# Nanobody substitutions against a Clostridium HNH endonuclease domain protein

The target is an HNH endonuclease domain protein from Clostridium.

Target sequence: MCSCKDKRYKEEDKYKKDTKEKQFYSSEEWSIMRDKAKDKYKGIDIYSYYVLGIIEYGQTVHHIEPIKKNWNKRLDINNLIYLTESNHKKLHYRMDHGEEQEVIKELYELIKKFEKEMIN

Starting nanobody, numbered sequentially along the chain: QLQLVESGGGLVQAGGSMRLSCAASRNIRNLLMGWHRQAPGKQRELVAKILVDMTAYADSVKGRFTISRDNTKNTVYLQMNSLKVEDTAVYYCAAYEPRLDKEYWGQGTQVTVSS

This is the structural model for those sequences.
């Protein structure tokens, strides 16, 4: 049956992508870039700062363009932003529900603002 | 709306010290606060800025000037030491409100350093 083969192929492909992603997040290269991203933002969630108007300290590094869609930017400091878990979940929800390009544009604009104001 | 009122300016001898104050009309805890200055015939330039504990200074004042804030008094300070004639300018307090993407400016206070 075509549907049986299609389901098996999709499950094998998903497993390979999940393994590749899991290996990346366990890598030394990622650990170094995660620390650099945290340092760049001085531990601050700049979405909370610019959009919510409050100072909050982040907990996770978010890829602005998802690595499943742009693997080449996985270690690009300009594709990384530091966020609280709450904002991270909120932004992921928007990206999964038809606002992906709007969120990407918004986050890049926040990074540019922060760089202009706080990084010389 | 946010109102900023500078005070503490005046005449001082070179090598002396002066402290400027900027009183804000409301809470400044989440604002980027700063001091700028404008000498006659020159463009306004950043002197110092503060966000929470993070500070930055213009190279020309680094080591001589210190920005600080007291959130309970809604006040920002600029301690100016080892003053030089070239520090003569009108000093402006500024605030940036990130949620509204809005800048606020005081009216300025004159600092004159004589040799």
């Amino acid at each position: 049956m075509c549907s049986c083969k299609d389901k098996r192929y999709k499950e094998e492909d998903k497993y390979k992508k999940d393994t590749k992603e899991k290996q990346f997040y366990s890598s030394e290269e990622w650990s170094i870039m995660r620390d650099k991203a945290k340092d760049k933002y001085k531990g601050i969630d700049i979405y909370s700062y610019y959009v919510l108007g409050i100072i909050e300290y982040g907990q996770t590094v978010h890829h602005i363009e998802p690595i499943k869609k742009n693997w080449n930017k996985r270690l690009d400091i300009n594709n990384l932003i530091y966020l609280t878990e709450s904002n991270h979940k909120k932004l992921h929800y928007r990206m999964d529900h038809g606002e992906e390009q709007e969120v990407i544009k918004e986050l890049y604009e926040l990074i540019k603002k922060f760089e202009k104001e706080m990084i010389n | 709306q946010l109102q900023l009122v500078e005070s503490g300016g005046g005449l001082v001898q070179a090598g002396g010290s002066m402290r400027l104050s900027c009183a804000a009309s409301r809470n400044i805890r989440n604002l980027l606060m700063g001091w700028h200055r404008q000498a006659p015939g020159k463009q306004r330039e950043l002197v110092a800025k503060i966000l929470v504990d993070m500070t930055a200074y213009a190279d020309s004042v680094k080591g001589r000037f210190t920005i600080s804030r007291d959130n309970t008094k809604n006040t920002v300070y600029l301690q100016m030491n080892s003053l030089k004639v070239e520090d003569t300018a009108v000093y402006y307090c500024a605030a940036y409100e990130p949620r509204l993407d809005k800048e606020y400016w005081g009216q300025g206070t004159q600092v004159t350093v004589s040799s």

Every structure and outcome here is a computed prediction, and none has been measured in an experiment.

1. Is M54→E, in the binder's CDR2 loop, a good or bad idea for binding? A good idea: predicted affinity rises. The starting design has no reliable placement on the target, whereas this candidate settles with E54 against target K42. Opposite charges may help, although no salt bridge appears. The candidate becomes the running best.

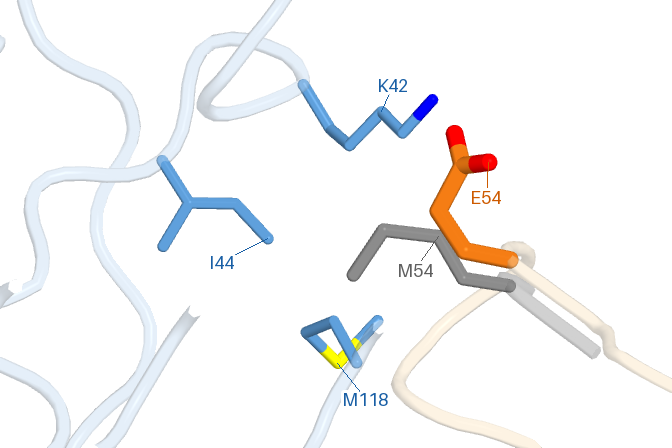
M54→E beside target K42, I44 and M118, with the old side chain gray, the new one orange and target residues blue. The close-ups each come from a single predicted structure, whose polar contacts are dashed; the discussion ignores those that don't recur across predictions.

2. Does P98→M in CDR3 compromise binding relative to the running best? Yes, predicted binding falls sharply. P98 rests against target Y49 and Y50, and with methionine the binder's placement becomes uncertain. Proline's compact ring probably suits those aromatic side chains while stiffening the loop.

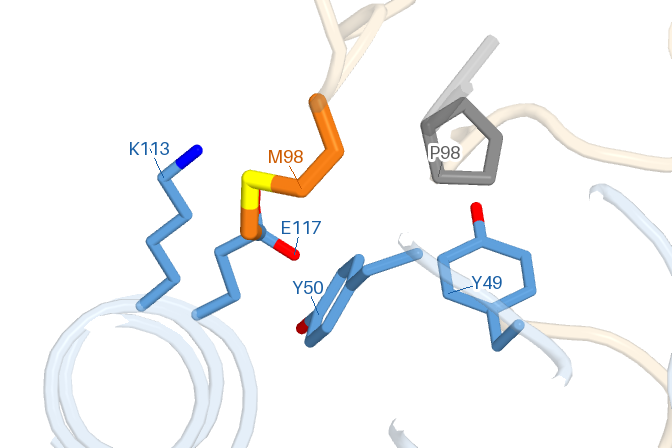
P98→M with target Y49, Y50, K113 and E117.

3. Which binds more strongly, the running best or a candidate with K49→V in CDR2? The running best, by a wide predicted margin. K49 hydrogen-bonds to the backbone of target E117. Valine's short, nonpolar side chain cannot do that, which may be why no convincing complex emerges.

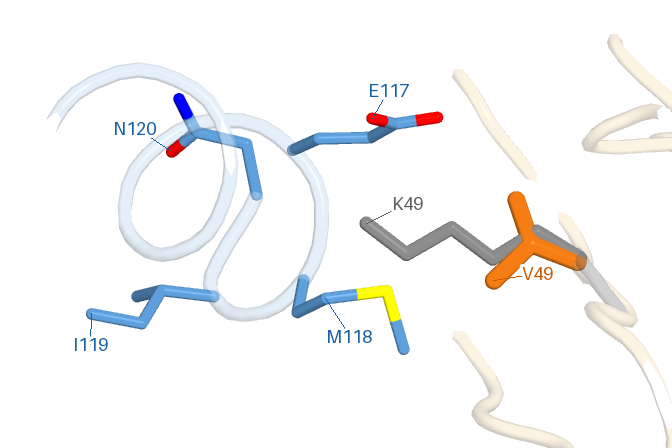
K49→V laid onto the earlier design's pose, near target E117, M118, I119 and N120.

4. How would binding shift if the binder took on L32→F in CDR1? It is predicted to weaken greatly. L32 only grazes target Y49 and E117, yet phenylalanine leaves the binding arrangement unresolved. There may be too little room for its ring.

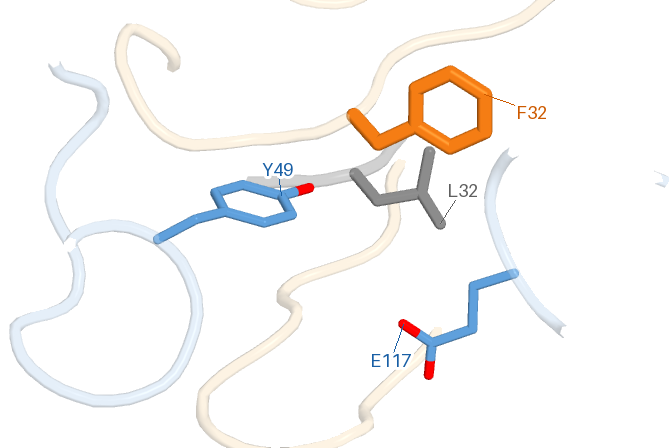
L32→F beside target Y49 and E117.

5. Is pairing L51→Y with V52→R in CDR2 a good or bad idea? A bad one: modelled binding drops steeply. L51 sits against target Y49, I55 and M118, and V52 also meets target I55. The candidate has no dependable pose. Larger, more polar side chains may disrupt this hydrophobic patch, but their separate effects are unknown.

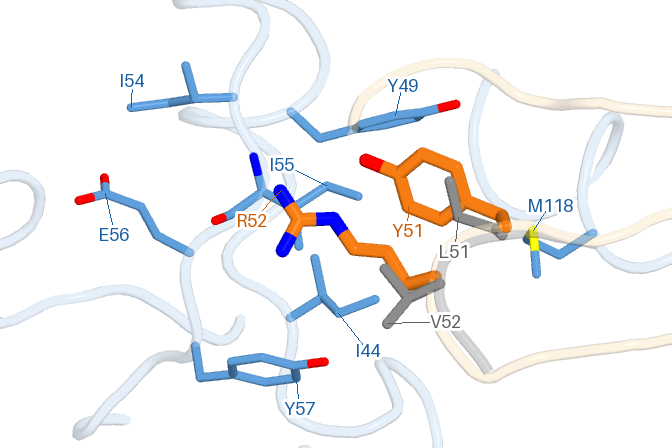
L51→Y and V52→R laid onto the earlier design's pose, with target I44, Y49, I54, I55, E56, Y57 and M118.

6. Does E54→L compromise binding? Yes, predicted binding is weaker. E54 lies against target K42, while the leucine candidate cannot be placed with confidence, leaving no new contacts to explain the loss. The running best keeps E54.

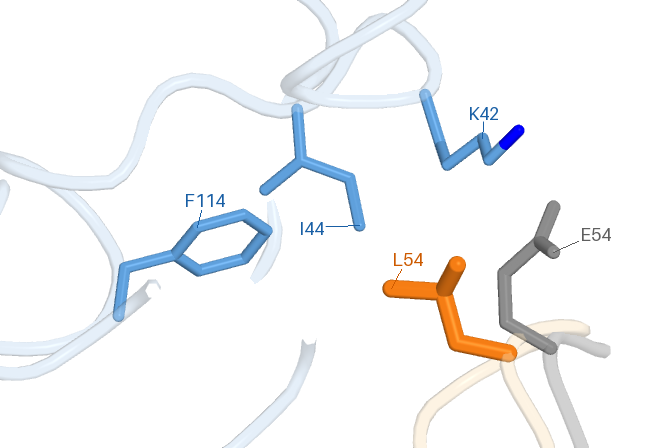
E54→L near target K42, I44 and F114.

7. Rank A56→L in CDR2 against the running best: which binds more strongly? The candidate is predicted to be stronger. A56 has no consistent partner, but leucine reaches target M118, and binder L51 gains contact with target I44. Added nonpolar packing is a plausible reason, and L56 is carried forward.

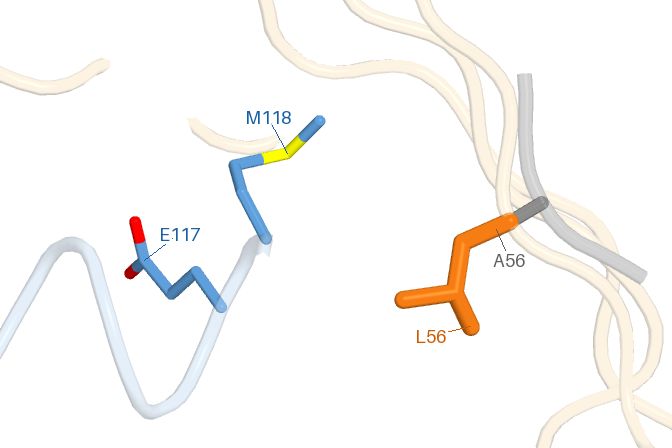
A56→L beside target E117 and M118.

8. What would happen to binding with N30→W in CDR1? It is expected to weaken severely. N30 nestles against target I54 and I55 and hydrogen-bonds to the latter's backbone. With tryptophan, no clear binding mode remains, suggesting that a small polar side chain fits this spot better.

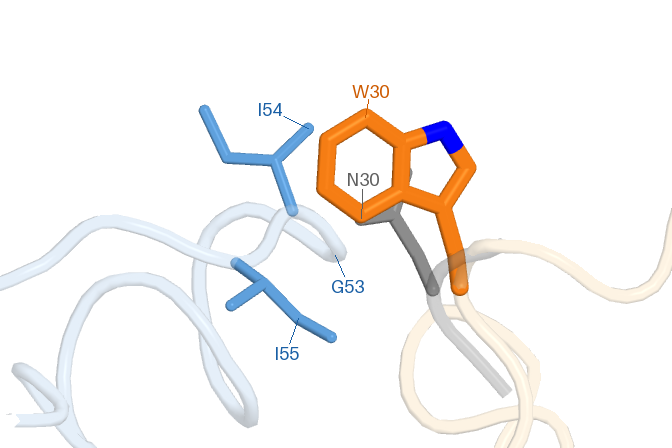
N30→W with target G53, I54 and I55.

9. E54→I together with E103→T in CDR3: good idea or bad? Good: computed affinity rises, and both substitutions are kept. Binder I54 retains contact with target K42 and adds target M118, although binder L51 loses target I44. Position 103 makes no lasting contact before or after. The new hydrophobic contact may help, but neither substitution can be credited alone.

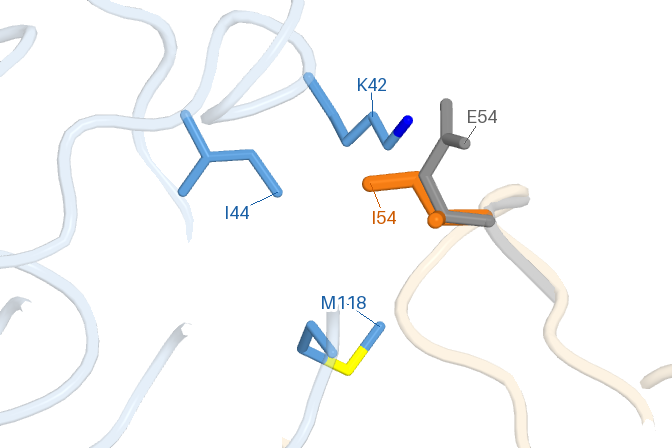
E54→I near target K42, I44 and M118.

10. Does L56→K compromise binding relative to the running best? No, it is a predicted improvement, and K56 is carried forward. Both side chains lie against target M118, as lysine's long hydrocarbon stem allows. The unchanged contacts do not explain the gain.

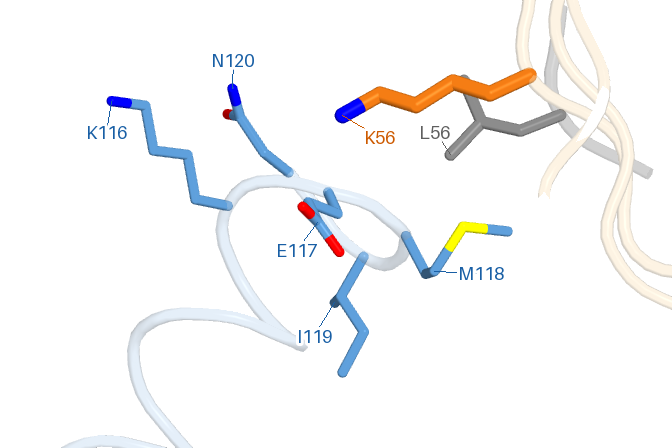
L56→K with target K116, E117, M118, I119 and N120.

11. Which binds more strongly, the running best or a candidate combining I54→D, P98→V and D101→L? The running best is predicted to be far stronger. In it, binder I54 meets target K42 and M118, P98 meets target Y49 and Y50, and D101 in CDR3 brushes target K113. The candidate has no trustworthy placement. Losing proline is a suspect, given candidate 2, but any of the three could contribute.

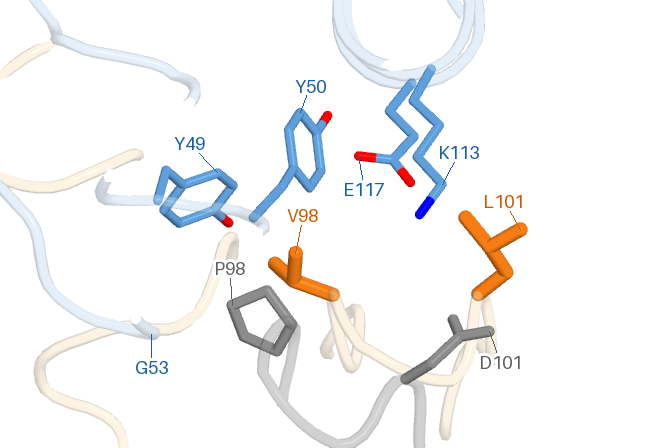
P98→V and D101→L with target Y49, Y50, G53, K113 and E117.

12. How would binding shift with V52→A, I54→M and K102→R? It is predicted to strengthen, and all three join the running best. Position 52 trades packing against target I55 for light contact with target I44, I55 and Y57. M54, the starting residue again, keeps target K42 and M118 and adds F114, while binder K49 gains target M118. Position 102 in CDR3 has no steady partner either way. Flexible methionine may fit well in this setting, though its effect is not isolated.

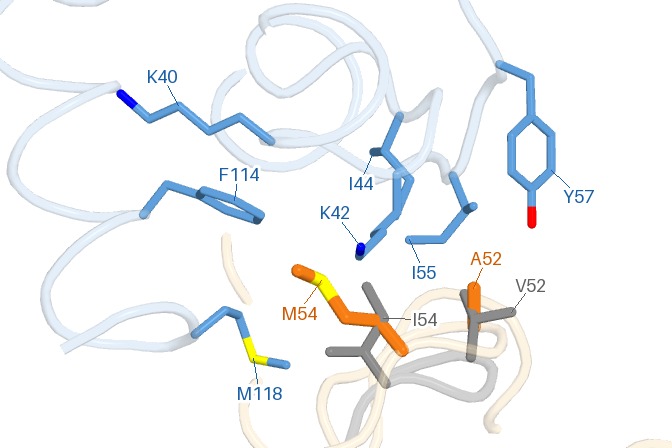
I54→M and V52→A among target K40, K42, I44, I55, Y57, F114 and M118.

13. Is K56→Y a good or bad idea? A bad idea: predicted binding drops. In the running best, K56 both touches target M118 and hydrogen-bonds to the backbone of target N120. Tyrosine only leans on N120, and binder N30 loses contact with target G53. The ring seems a poor replacement for lysine's flexible stem and polar tip.

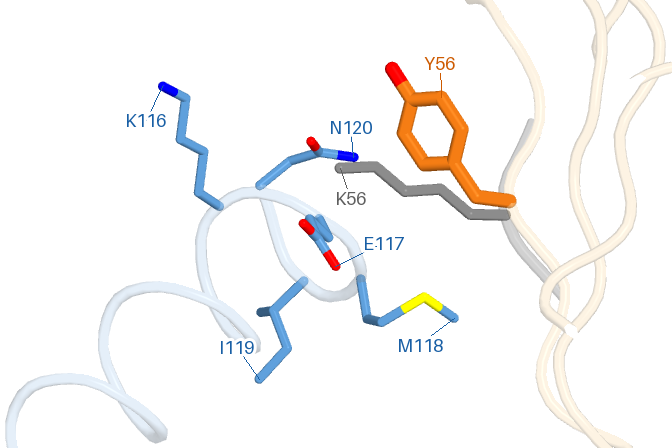
K56→Y with target K116, E117, M118, I119 and N120.

14. Does L32→A compromise binding? No, predicted binding roughly matches the running best, which keeps L32. Leucine skims target Y49, E117 and M118, and alanine skims only Y49. Alongside candidate 4, this suggests a position that contributes little but has limited room.

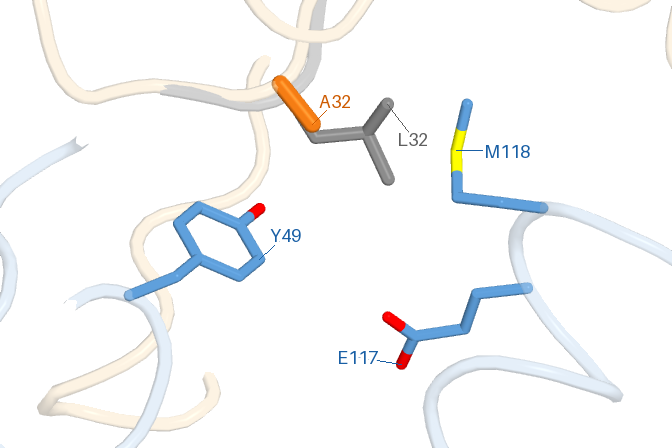
L32→A beside target Y49, E117 and M118.

15. Rank K56→D against the running best: which is stronger? The running best, by a large computed margin. Aspartate holds neither the target M118 contact nor the bond to target N120, and binder K49 also loses M118. It is probably too short, and its charged side chain cannot donate a hydrogen bond as lysine's does.

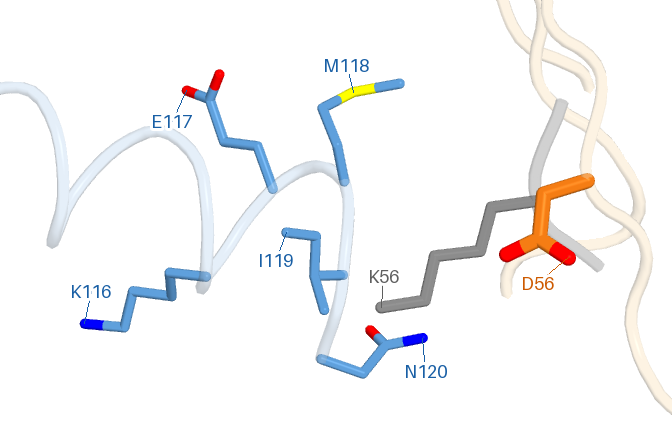
K56→D with target K116, E117, M118, I119 and N120.

16. How would binding respond to K49→G, Y96→N and P98→D? It is predicted to weaken greatly, and the binder sits differently. Beforehand, K49 engages target E117 and M118, Y96 in CDR3 hydrogen-bonds to target K113 and lies against E117, and P98 meets target Y49 and Y50. Afterward, G49 grazes target I55, N96 meets target Y57 through packing and a backbone hydrogen bond, and D98 forms a salt bridge with target K38. These new contacts apparently cannot replace the old set.

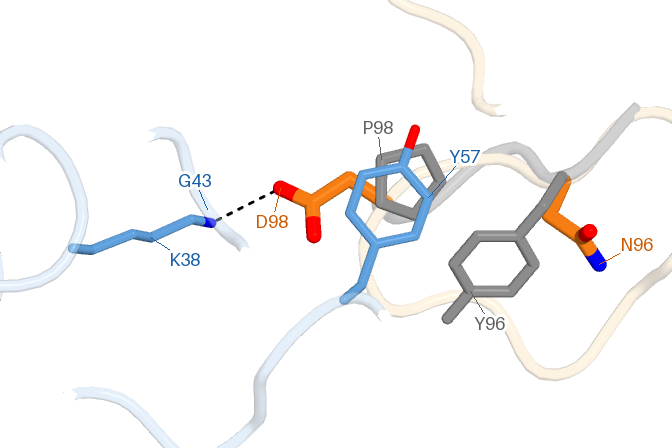
P98→D and Y96→N near target K38, G43 and Y57, with the old binder laid onto the new pose.

17. L51→T: good idea or bad? Bad: predicted affinity falls a long way. Leucine fits among target I44, Y49, I55 and M118. Threonine keeps Y49 and M118 and hydrogen-bonds to the tyrosine, but loses both isoleucines. Neither that bond nor a new contact between binder M54 and target I44 seems to repay the lost hydrophobic packing.

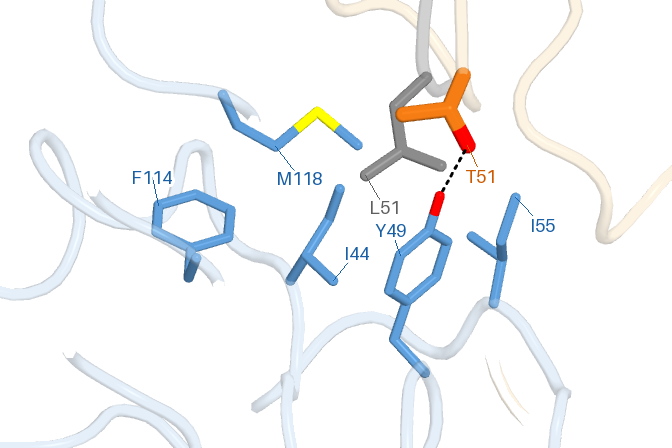
L51→T among target I44, Y49, I55, F114 and M118.

18. Does L51→Y on its own compromise binding? Yes, the predicted loss is large. Leucine's fit against target I44, Y49, I55 and M118 gives way to an uncertain pose. With threonine also faring poorly, the site appears to prefer a medium-sized nonpolar side chain.

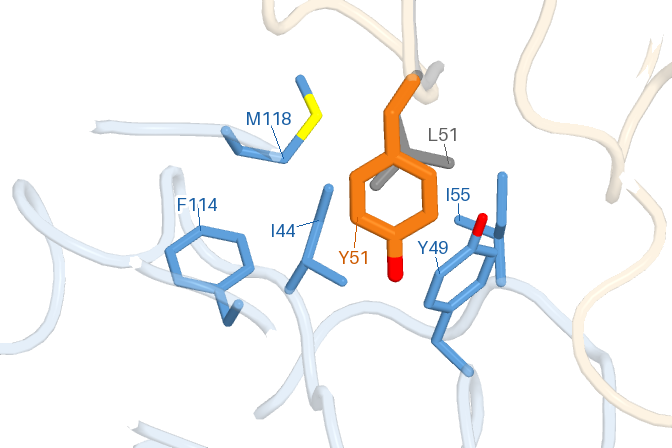
L51→Y among target I44, Y49, I55, F114 and M118.

19. How would binding shift if the binder took on N30→Y? It is expected to weaken sharply. Tyrosine still touches target I55, but loses asparagine's bond to that backbone and its contacts with target G53 and I54. A salt bridge between binder D101 and target K113 also disappears. As with tryptophan, an aromatic ring seems to spoil a close polar fit.

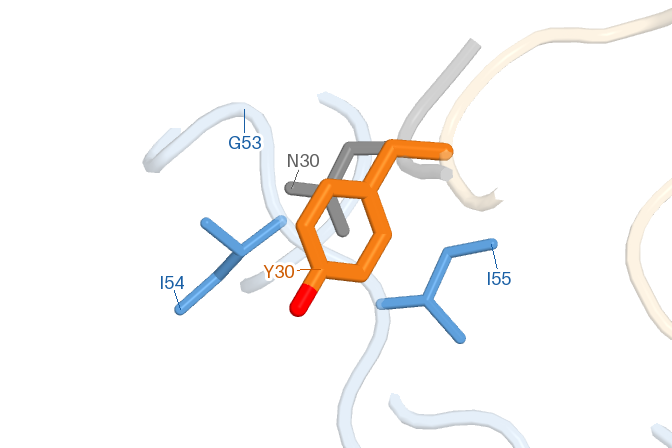
N30→Y with target G53, I54 and I55.

The best design overall is candidate 12, which has a confidently modelled interface and is predicted to bind far better than the start. Its net substitutions are V52→A, A56→K, K102→R and E103→T.

Final sequence: QLQLVESGGGLVQAGGSMRLSCAASRNIRNLLMGWHRQAPGKQRELVAKILADMTKYADSVKGRFTISRDNTKNTVYLQMNSLKVEDTAVYYCAAYEPRLDRTYWGQGTQVTVSS

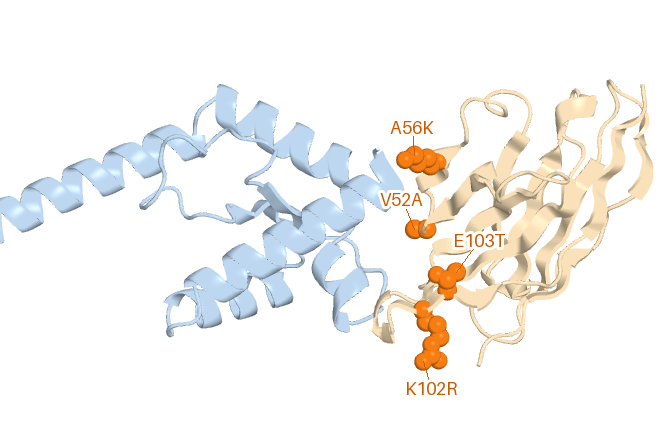
The whole final complex, with the target pale blue, the binder pale orange and side chains that differ from the start as orange spheres.

The predictions favor a binder whose CDR2 covers the target's hydrophobic patch. Leucine at 51 spans target I44, Y49, I55 and M118, while methionine at 54 meets target K42, F114 and M118. Position 54 follows no simple rule: glutamate beats methionine and leucine early on, and isoleucine and methionine advance only alongside other substitutions.

Around that patch, they favor side chains that hydrogen-bond to the target's backbone: a small asparagine at 30 for target I55, and long lysines at 49 and 56 for target E117 and N120, both also lying against M118. In CDR3, the favored design sets proline at 98 against target Y49 and Y50, while binder Y96 and D101 hold target K113 through a hydrogen bond and a salt bridge. Those last two are never changed alone, so their individual importance is less certain.

The predictions argue against aromatic rings at binder positions 30, 32, 51 and 56, threonine at 51, aspartate at 56, shortening K49 and replacing P98.